Scientist: The site on this DUF3826 domain-containing protein from Bacteroidales is a helical surface where aromatic rings sit beside acidic and polar side chains. How does a nanobody cover the rings while satisfying their polar neighbours? Here are the sequences, each numbered sequentially along its chain.

Target: MMKKALILLLLYFSAAIAGRAQQQQPLTPEQKEKQLYEAIQKQVDDYAENLNLEDWQIFYADSILTHNLVELSKEYEAQSKNKVSDSSIYMLIQDTWMEKTYQAFKQILNEEQWQKYLKTGAGRAKKDRDKRAAKAKKS

Starting nanobody: QVQLVETGGGLVQPGGSLRLSCTASGFSISTLFATWYRQAPGKQRELVAVISSDGSITNYTDSVRGRFTISRDNTKNMVYLQMNSLKPEDTAVYYCNVKPYDSWGQGTQVTVSS

Predicted structure:
């Protein structure tokens, strides 16, 4: 089962694509950035607690998540600015950055922590990304 | 088996700069994560900066962010810490360490005093 923080981050990006993040008034760029960094910090804290991370691992997890989610957000905004509405393009961007996060965590986690990470839903998400990549190659 | 040697420490006035070097011998650091720690008198060793194996990911403790820069040169098997705008509270023995190998150097003293 995916962690609540990871689920919220994925819904945040998905809703932004579908326009469902729109509220009574649109978020300013500053408000969007603040929400992104708050969500990143929440996810880092959740991983630190649930995986029992050491201080050096927390520093790397923070950098991995911050870099990758900020870059994901930039790529999403670039496609949205160009009025791209094809959901498969946004899914490919998400899959690319989720895969980079998966591989980076594999490098910093010991075997016990890695097994816990896979059970957070990361293992299921990896299998799903691999299936999507295989279908794309056939087409 | 493995040896890490820190150099570049010394006495410097507040506002000054130092560049620490960490040289690895007996093994390659090109696949390893590198960290700088420091230990001030009477305090526990604290993490200062981290850098990923290819240098693409870095992070810093808040008290040094914007003043210190960690870097590496894998072809020379070296890690660096550029320390600018030094403050008296930066006075400590600085250690480099590589992960997950968990190897340590002997440390180099940095003293910031007017």
């Amino acid at each position: 089962m995916m962690k609540k923080a990871l689920i919220l981050l994925l819904l945040y990006f998905s809703a932004a694509i579908a326009g469902r993040a729109q509220q009574q008034q649109p978020l300013t760029p500053e408000q969007k950035e603040k929400q992104l960094y708050e969500a990143i910090q929440k996810q880092v804290d959740d991983y630190a607690e649930n995986l029992n991370l050491e201080d050096w691992q927390i520093f790397y997890a923070d950098s991995i998540l911050t870099h990758n989610l900020v870059e994901l957000s930039k790529e999403y905004e670039a496609q949205s600015k160009n009025k791209v509405s094809d959901s498969s393009i946004y899914m490919l961007i998400q899959d690319t950055w989720m895969e980079k996060t998966y591989q980076a965590f594999k490098q910093i986690l010991n075997e016990e922590q890695w097994q816990k990470y896979l059970k957070t839903g990361a293992g299921r998400a990896k299998k799903d990304r691999d299936k999507r990549a295989a279908k794309a190659k056939k087409s | 088996q493995v040896q890490l040697v820190e150099t570049g420490g010394g006495l410097v006035q507040p506002g000054g700069s130092l560049r620490l070097s960490c040289t690895a011998s007996g093994f390659s650091i090109s696949t390893l994560f590198a960290t700088w720690y420091r230990q001030a008198p009477g305090k526990q060793r604290e993490l200062v900066a981290v850098i990923s194996s290819d240098g693409s990911i870095t992070n810093y403790t808040d008290s040094v962010r914007g003043r210190f820069t960690i870097s590496r040169d894998n072809t020379k098997n070296m890690v660096y810490l550029q320390m600018n705008s030094l403050k008296p509270e930066d006075t400590a023995v600085y250690y480099c360490n590589v992960k997950p190998y968990d190897s340590w150097g002997q440390g180099t003293q940095v003293t910031v005093s007017s």

Colleague: Nothing here is measured in a lab: the structures and the verdict on each swap are computed predictions. Initially, the binder's Phe33, Leu47, Val50, Ser52, Thr61 and Lys99 gather around the target's Trp56, Phe59 and Tyr60, while the binder's Asn59 supplies side-chain hydrogen bonds. Each candidate is compared with the baseline, the best design so far.

Scientist: Would replacing the starting design with F33L+I57L improve our hit?

Colleague: Yes, the prediction is an improvement, so this becomes the baseline. In CDR1, Phe33 lay against the target's Tyr60 and Ile108; Leu33 meets Trp56 and Tyr60 instead. In CDR2, Ile57 only grazed the target's Ser63 and Ile64, whereas Leu57 settles against both and reaches His67. Leucine's shape may fit these spots better, but neither swap can claim the gain alone.

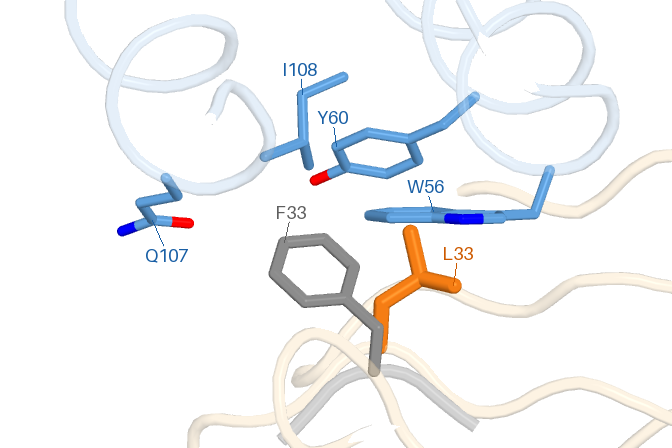
F33L near the target's Trp56, Tyr60 and Ile108, with the old side chain gray, the new one orange and target residues blue. Dashes in these pictures mark polar contacts in a single prediction; the description keeps to bonds found in a majority of the models.

Scientist: If K99G went into the binder, would the complex be more or less stable?

Colleague: Much less stable, by prediction. Lys99 in CDR3 rests against the target's Trp56, and with glycine there is no reliable docked arrangement. Lysine can lay its long chain along an aromatic ring and offer it a positive charge. Glycine does neither and may also loosen the loop.

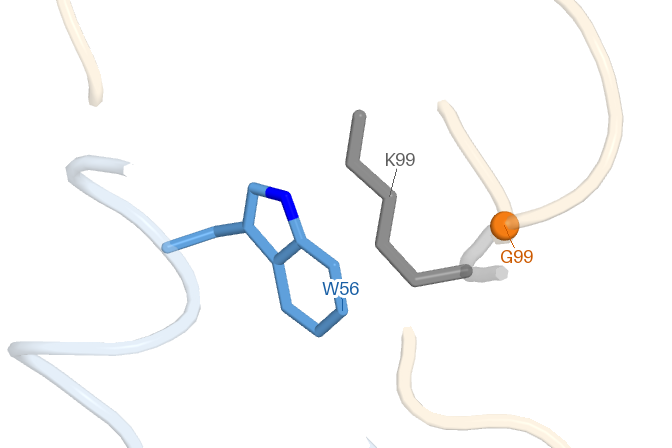
K99G laid onto the baseline's pose, beside the target's Trp56.

Scientist: Does V50I strengthen binding?

Colleague: No, predicted binding stays about the same, and we keep valine. Val50 in CDR2 contacts the target's Phe59, and isoleucine adds Trp56. There seems to be room for another carbon, but the extra contact brings no clear benefit.

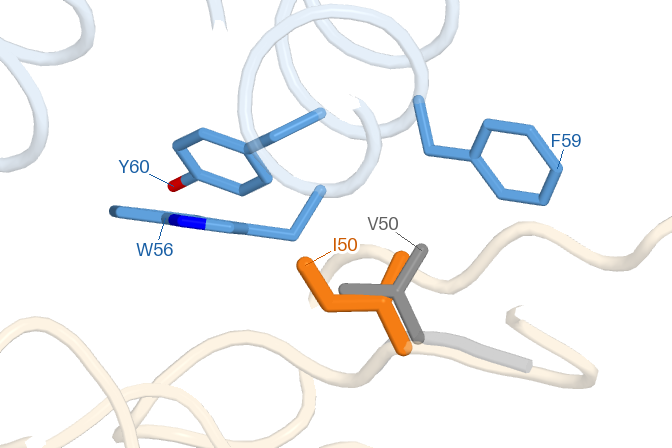
V50I with the target's Trp56, Phe59 and Tyr60.

Scientist: How would you characterise the outcome of K99V?

Colleague: Predicted binding is severely impaired. Lysine's contact with the target's Trp56 gives way to an uncertain placement of the binder. Valine is hydrophobic but short, branched and uncharged, so a greasy side chain alone apparently cannot do lysine's job.

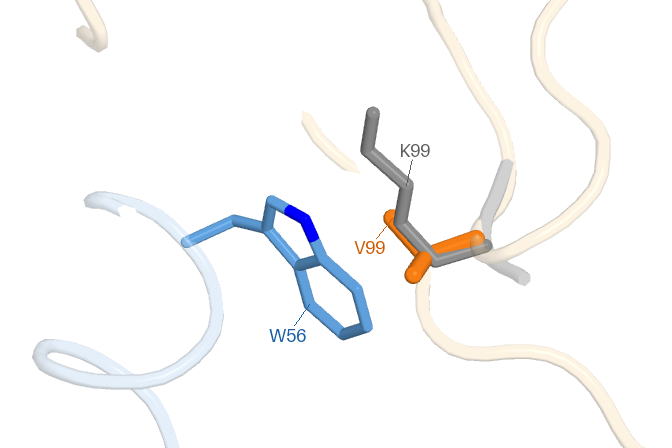
K99V superimposed on the baseline's pose, next to the target's Trp56.

Scientist: Is binding preserved, improved or reduced following L57Q+N59Y?

Colleague: Sharply reduced in the prediction, with no trustworthy pose. The binder's Asn59, in CDR2, normally sits against the target's Phe59 and hydrogen-bonds to both its backbone and Asp62. Tyrosine probably cannot reproduce that compact arrangement, while glutamine makes Leu57's contact with the target's Ile64 more polar. Either could be responsible.

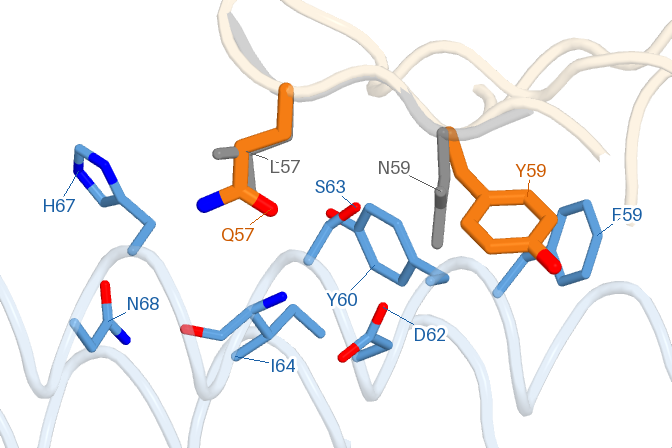
L57Q+N59Y laid onto the baseline's pose, near the target's Phe59, Asp62, Ile64 and His67.

Scientist: True or false: relative to the baseline, L57Q+N59D would favor binding.

Colleague: False; it is predicted to disfavor binding strongly. Again no dependable complex emerges. Beyond replacing the leucine that covers the target's Ser63, Ile64 and His67, this candidate puts a negative charge where the binder's Asn59 bonded to the target's Asp62.

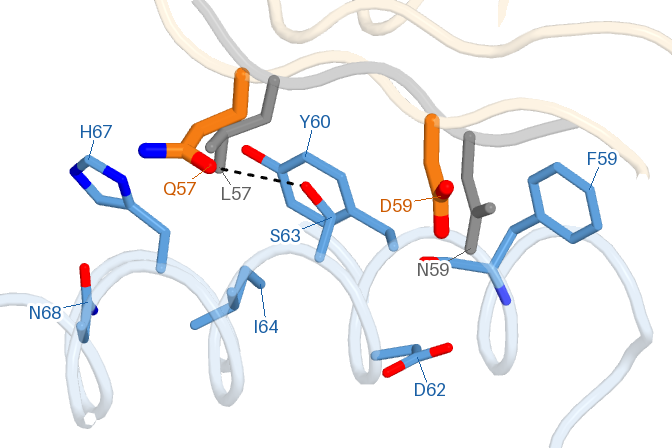
L57Q+N59D with the target's Phe59, Asp62, Ser63, Ile64 and His67.

Scientist: Would N59D alone give us a better hit than the baseline?

Colleague: No, it is a major predicted setback, and the docking is again unresolved. Aspartate has nearly asparagine's shape but lacks its hydrogen-bond donor, and would probably repel the target's Asp62. This swap suffices to explain the previous result, leaving L57Q's own effect unknown.

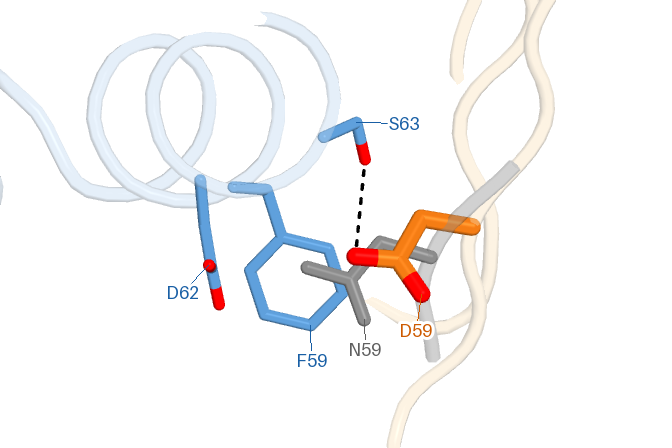
N59D beside the target's Phe59, Asp62 and Ser63.

Scientist: With N59F, would the complex be more or less stable?

Colleague: The prediction is far less stable, with no convincing pose. A ring might seem a natural partner for the target's Phe59, but phenylalanine's side chain cannot make either of asparagine's hydrogen bonds. Together with aspartate, that suggests this position needs a small, neutral donor.

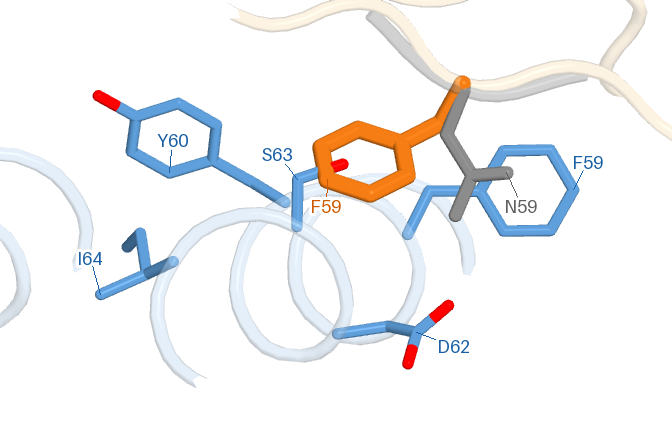
N59F overlaid on the baseline's pose, near the target's Phe59, Asp62 and Ser63.

Scientist: Does L33D+T35I strengthen binding?

Colleague: No, predicted binding gets much weaker, and the binder finds no settled position. In CDR1, Leu33 covered the target's Trp56 and Tyr60, while Thr35 just brushed Trp56. Burying aspartate against those rings is probably costly, though isoleucine's added bulk may also contribute.

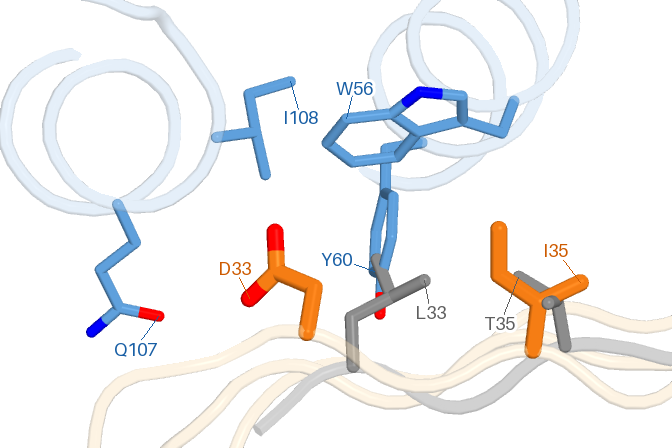
L33D+T35I with the target's Trp56, Tyr60 and Ile108.

Scientist: What is the binding outcome of L33Y+K99Y?

Colleague: Badly impaired, as modelled. Both original binder residues touch the target's Trp56, and the candidate has no reliable pose. Two new rings could crowd that spot, but losing lysine may be enough, given the earlier swaps there.

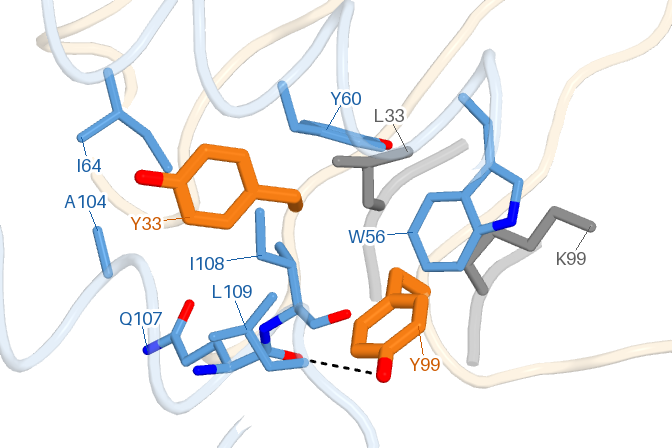
L33Y+K99Y among the target's Trp56, Tyr60, Ile64 and Ile108.

Scientist: Following S53P, is binding preserved, improved or reduced?

Colleague: Improved, according to the prediction, and Pro53 joins the baseline. Ser53 in CDR2 had no consistent target contact, and proline only skims the target's Tyr60. So light a touch explains little. Proline restricts the backbone, so it may hold the loop in a suitable shape.

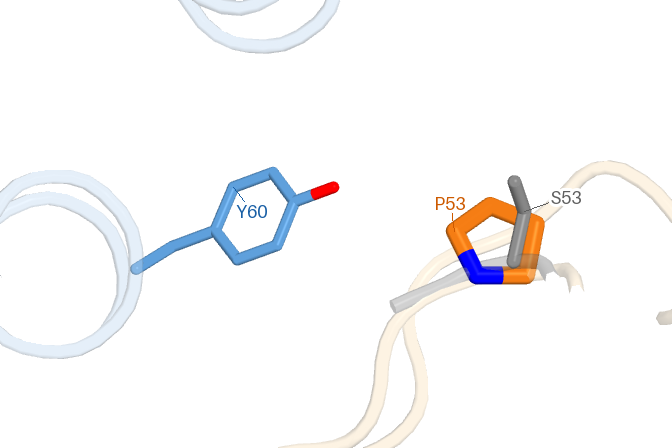
S53P beside the target's Tyr60.

Scientist: True or false: V50D+N59S would favor binding over this baseline.

Colleague: False; it is expected to disfavor binding heavily, and no clear pose survives. Both original binder residues lean on the target's Phe59. Aspartate brings charge to that ring, while serine may be too short to keep asparagine's bonds to the target's backbone and Asp62. Their effects cannot be separated.

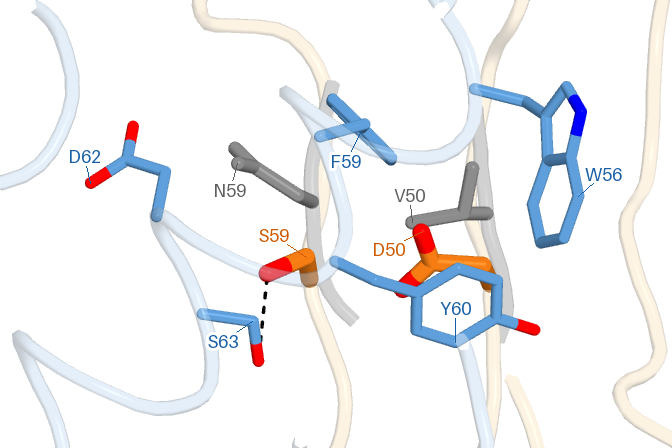
V50D+N59S with the target's Trp56, Phe59, Tyr60 and Asp62.

Scientist: Would moving to T35W improve our hit?

Colleague: No, it is a large predicted setback. Where threonine hardly reached the target's Trp56, tryptophan presses against Trp56 and Phe59. The binder's Val50 also gains contact with the target's Tyr60, and its Asn59 with Ser63. But Asn59 loses its hydrogen bond to the target's Asp62, and the binder's framework Tyr37 loses both its bond and its packing with the target's Asp55. The bulky ring seems to shift the interface, buying contact at the expense of hydrogen bonds.

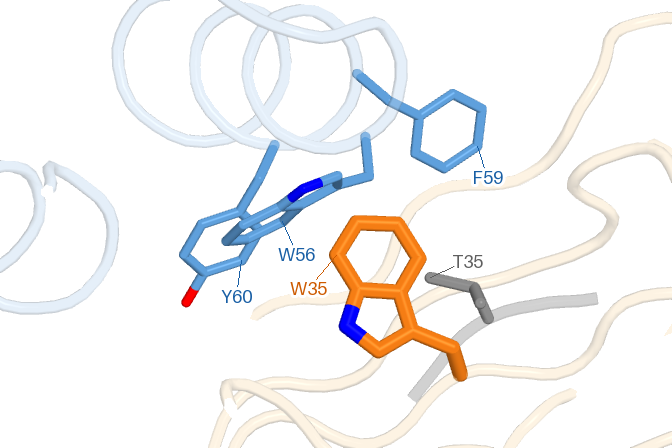
T35W with the target's Trp56, Phe59 and Tyr60.

Scientist: Would V50T+Y101R make the complex more or less stable?

Colleague: More stable in the prediction, so both swaps carry forward. Threonine, similar in shape to valine, keeps the contact with the target's Phe59. Position 101 in CDR3 has no lasting target contact as either tyrosine or arginine, and the binder's Leu57 loses a contact with the target's Tyr60. The contacts neither explain the gain nor show which swap supplies it.

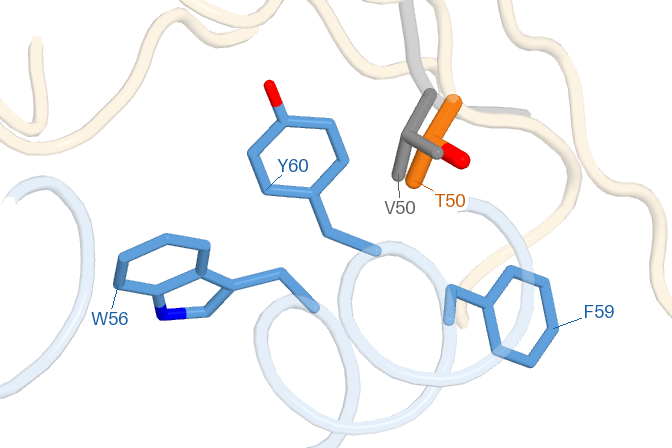
V50T near the target's Trp56, Phe59 and Tyr60.

Scientist: Does T50F strengthen binding?

Colleague: No, computed binding is far weaker. Phenylalanine extends beyond the target's Phe59 to Tyr60 and Ser63, and the binder's Asn59 gains a hydrogen bond to Ser63. Yet the binder's Tyr37, Ser52 and Thr61 lose their packing against the target's Asp55, Tyr60 and Phe59, respectively. A spot that accommodates valine, isoleucine and threonine is probably too tight for a ring.

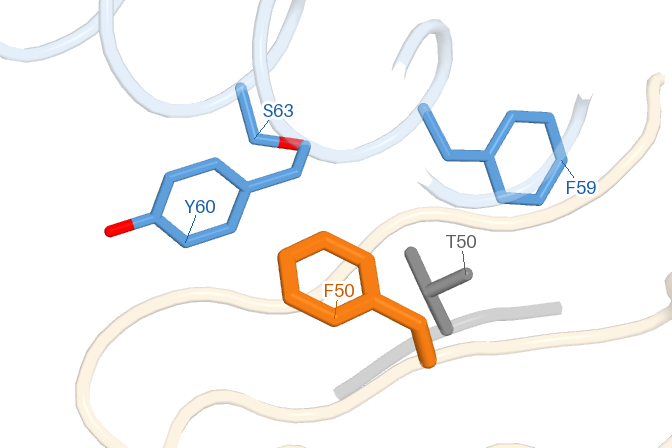
T50F with the target's Phe59, Tyr60 and Ser63.

Scientist: How would you describe the outcome of L33M+K99L?

Colleague: Greatly impaired predicted binding, without a credible pose. Both replacements are hydrophobic, which might seem to suit the target's Trp56, touched by both original residues. But leucine lacks lysine's reach and charge. That is the likelier cause, although methionine's effect is not isolated.

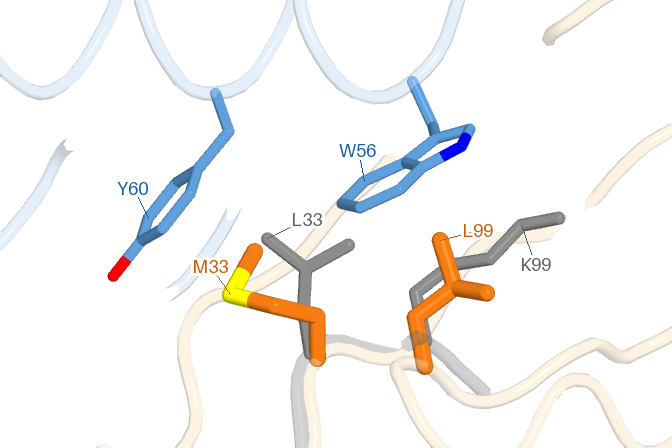
L33M+K99L laid onto the baseline's pose, beside the target's Trp56 and Tyr60.

Scientist: Is binding preserved, improved or reduced with A34G?

Colleague: It is predicted to improve, and Gly34 enters the baseline. Neither alanine nor glycine at this CDR1 position keeps contact with the target, but the binder's Pro100 in CDR3 now rests against the target's Trp56. Removing a methyl group may let the neighbouring loops settle differently.

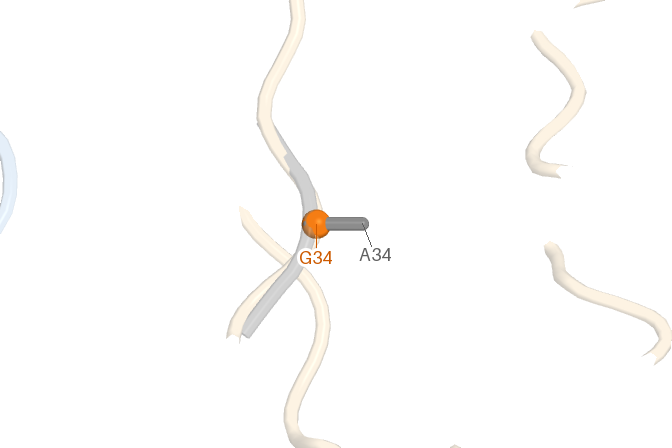
A34G, with no target residue close enough to be drawn.

Scientist: True or false: compared with the baseline, K99Q would favor binding.

Colleague: False; the prediction is that it strongly disfavors binding. Glutamine still lies against the target's Trp56, but the binder's Pro100 loses its contact there. Touching the ring is apparently insufficient. Lysine's charge, its length or its influence on the loop could explain why every replacement tried falls short.

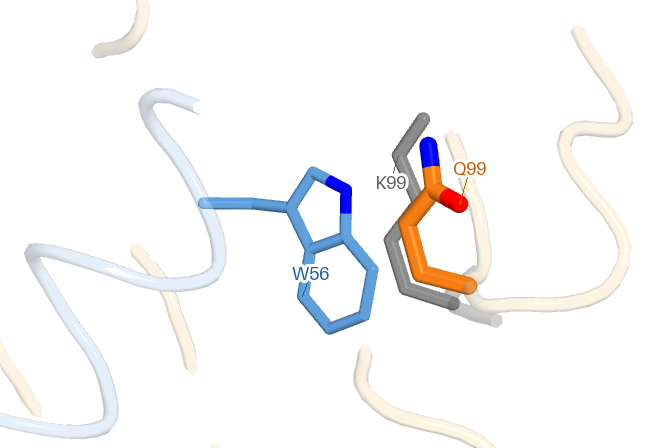
K99Q beside the target's Trp56.

Scientist: Which design comes out best overall?

Colleague: The one carrying F33L+A34G+V50T+S53P+I57L+Y101R. Its predicted binding is far better than the starting design's, and its interface is modelled with confidence.

Final nanobody: QVQLVETGGGLVQPGGSLRLSCTASGFSISTLLGTWYRQAPGKQRELVATISPDGSLTNYTDSVRGRFTISRDNTKNMVYLQMNSLKPEDTAVYYCNVKPRDSWGQGTQVTVSS

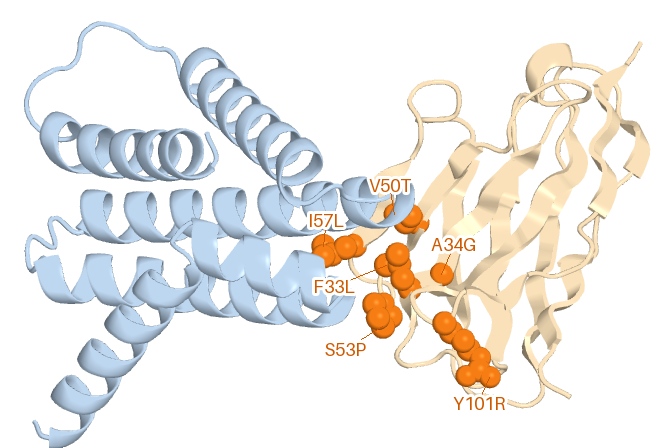
The whole final complex, with the target pale blue, the binder pale orange and side chains that differ from the start as orange spheres.

Scientist: So what does this target want from a binder?

Colleague: The predictions favor snug coverage of its aromatic residues with the nearby hydrogen bonds intact. The binder's Leu33, Leu47, Lys99 and Pro100 surround the target's Trp56, and position 99 appears to need lysine's long, positively charged side chain. Leu33 and Ser52 meet the target's Tyr60, while Leu57 covers its Ser63, Ile64 and His67. Against the target's Phe59, binder position 50 suits a compact, branched, uncharged residue.

For the polar contacts, the predictions favor the binder's Asn59, whose neutral amide bonds to the target's Phe59 backbone and Asp62, and retain its Tyr37 against the target's Asp55. Proline at binder position 53 and glycine at 34 seem to help through loop shape. They argue against replacing the binder's Lys99 or Asn59, against bulky rings at 35 or 50 and, less certainly, against acidic side chains at 33 or 50. Added contact is a poor bargain here when it displaces the interactions around it.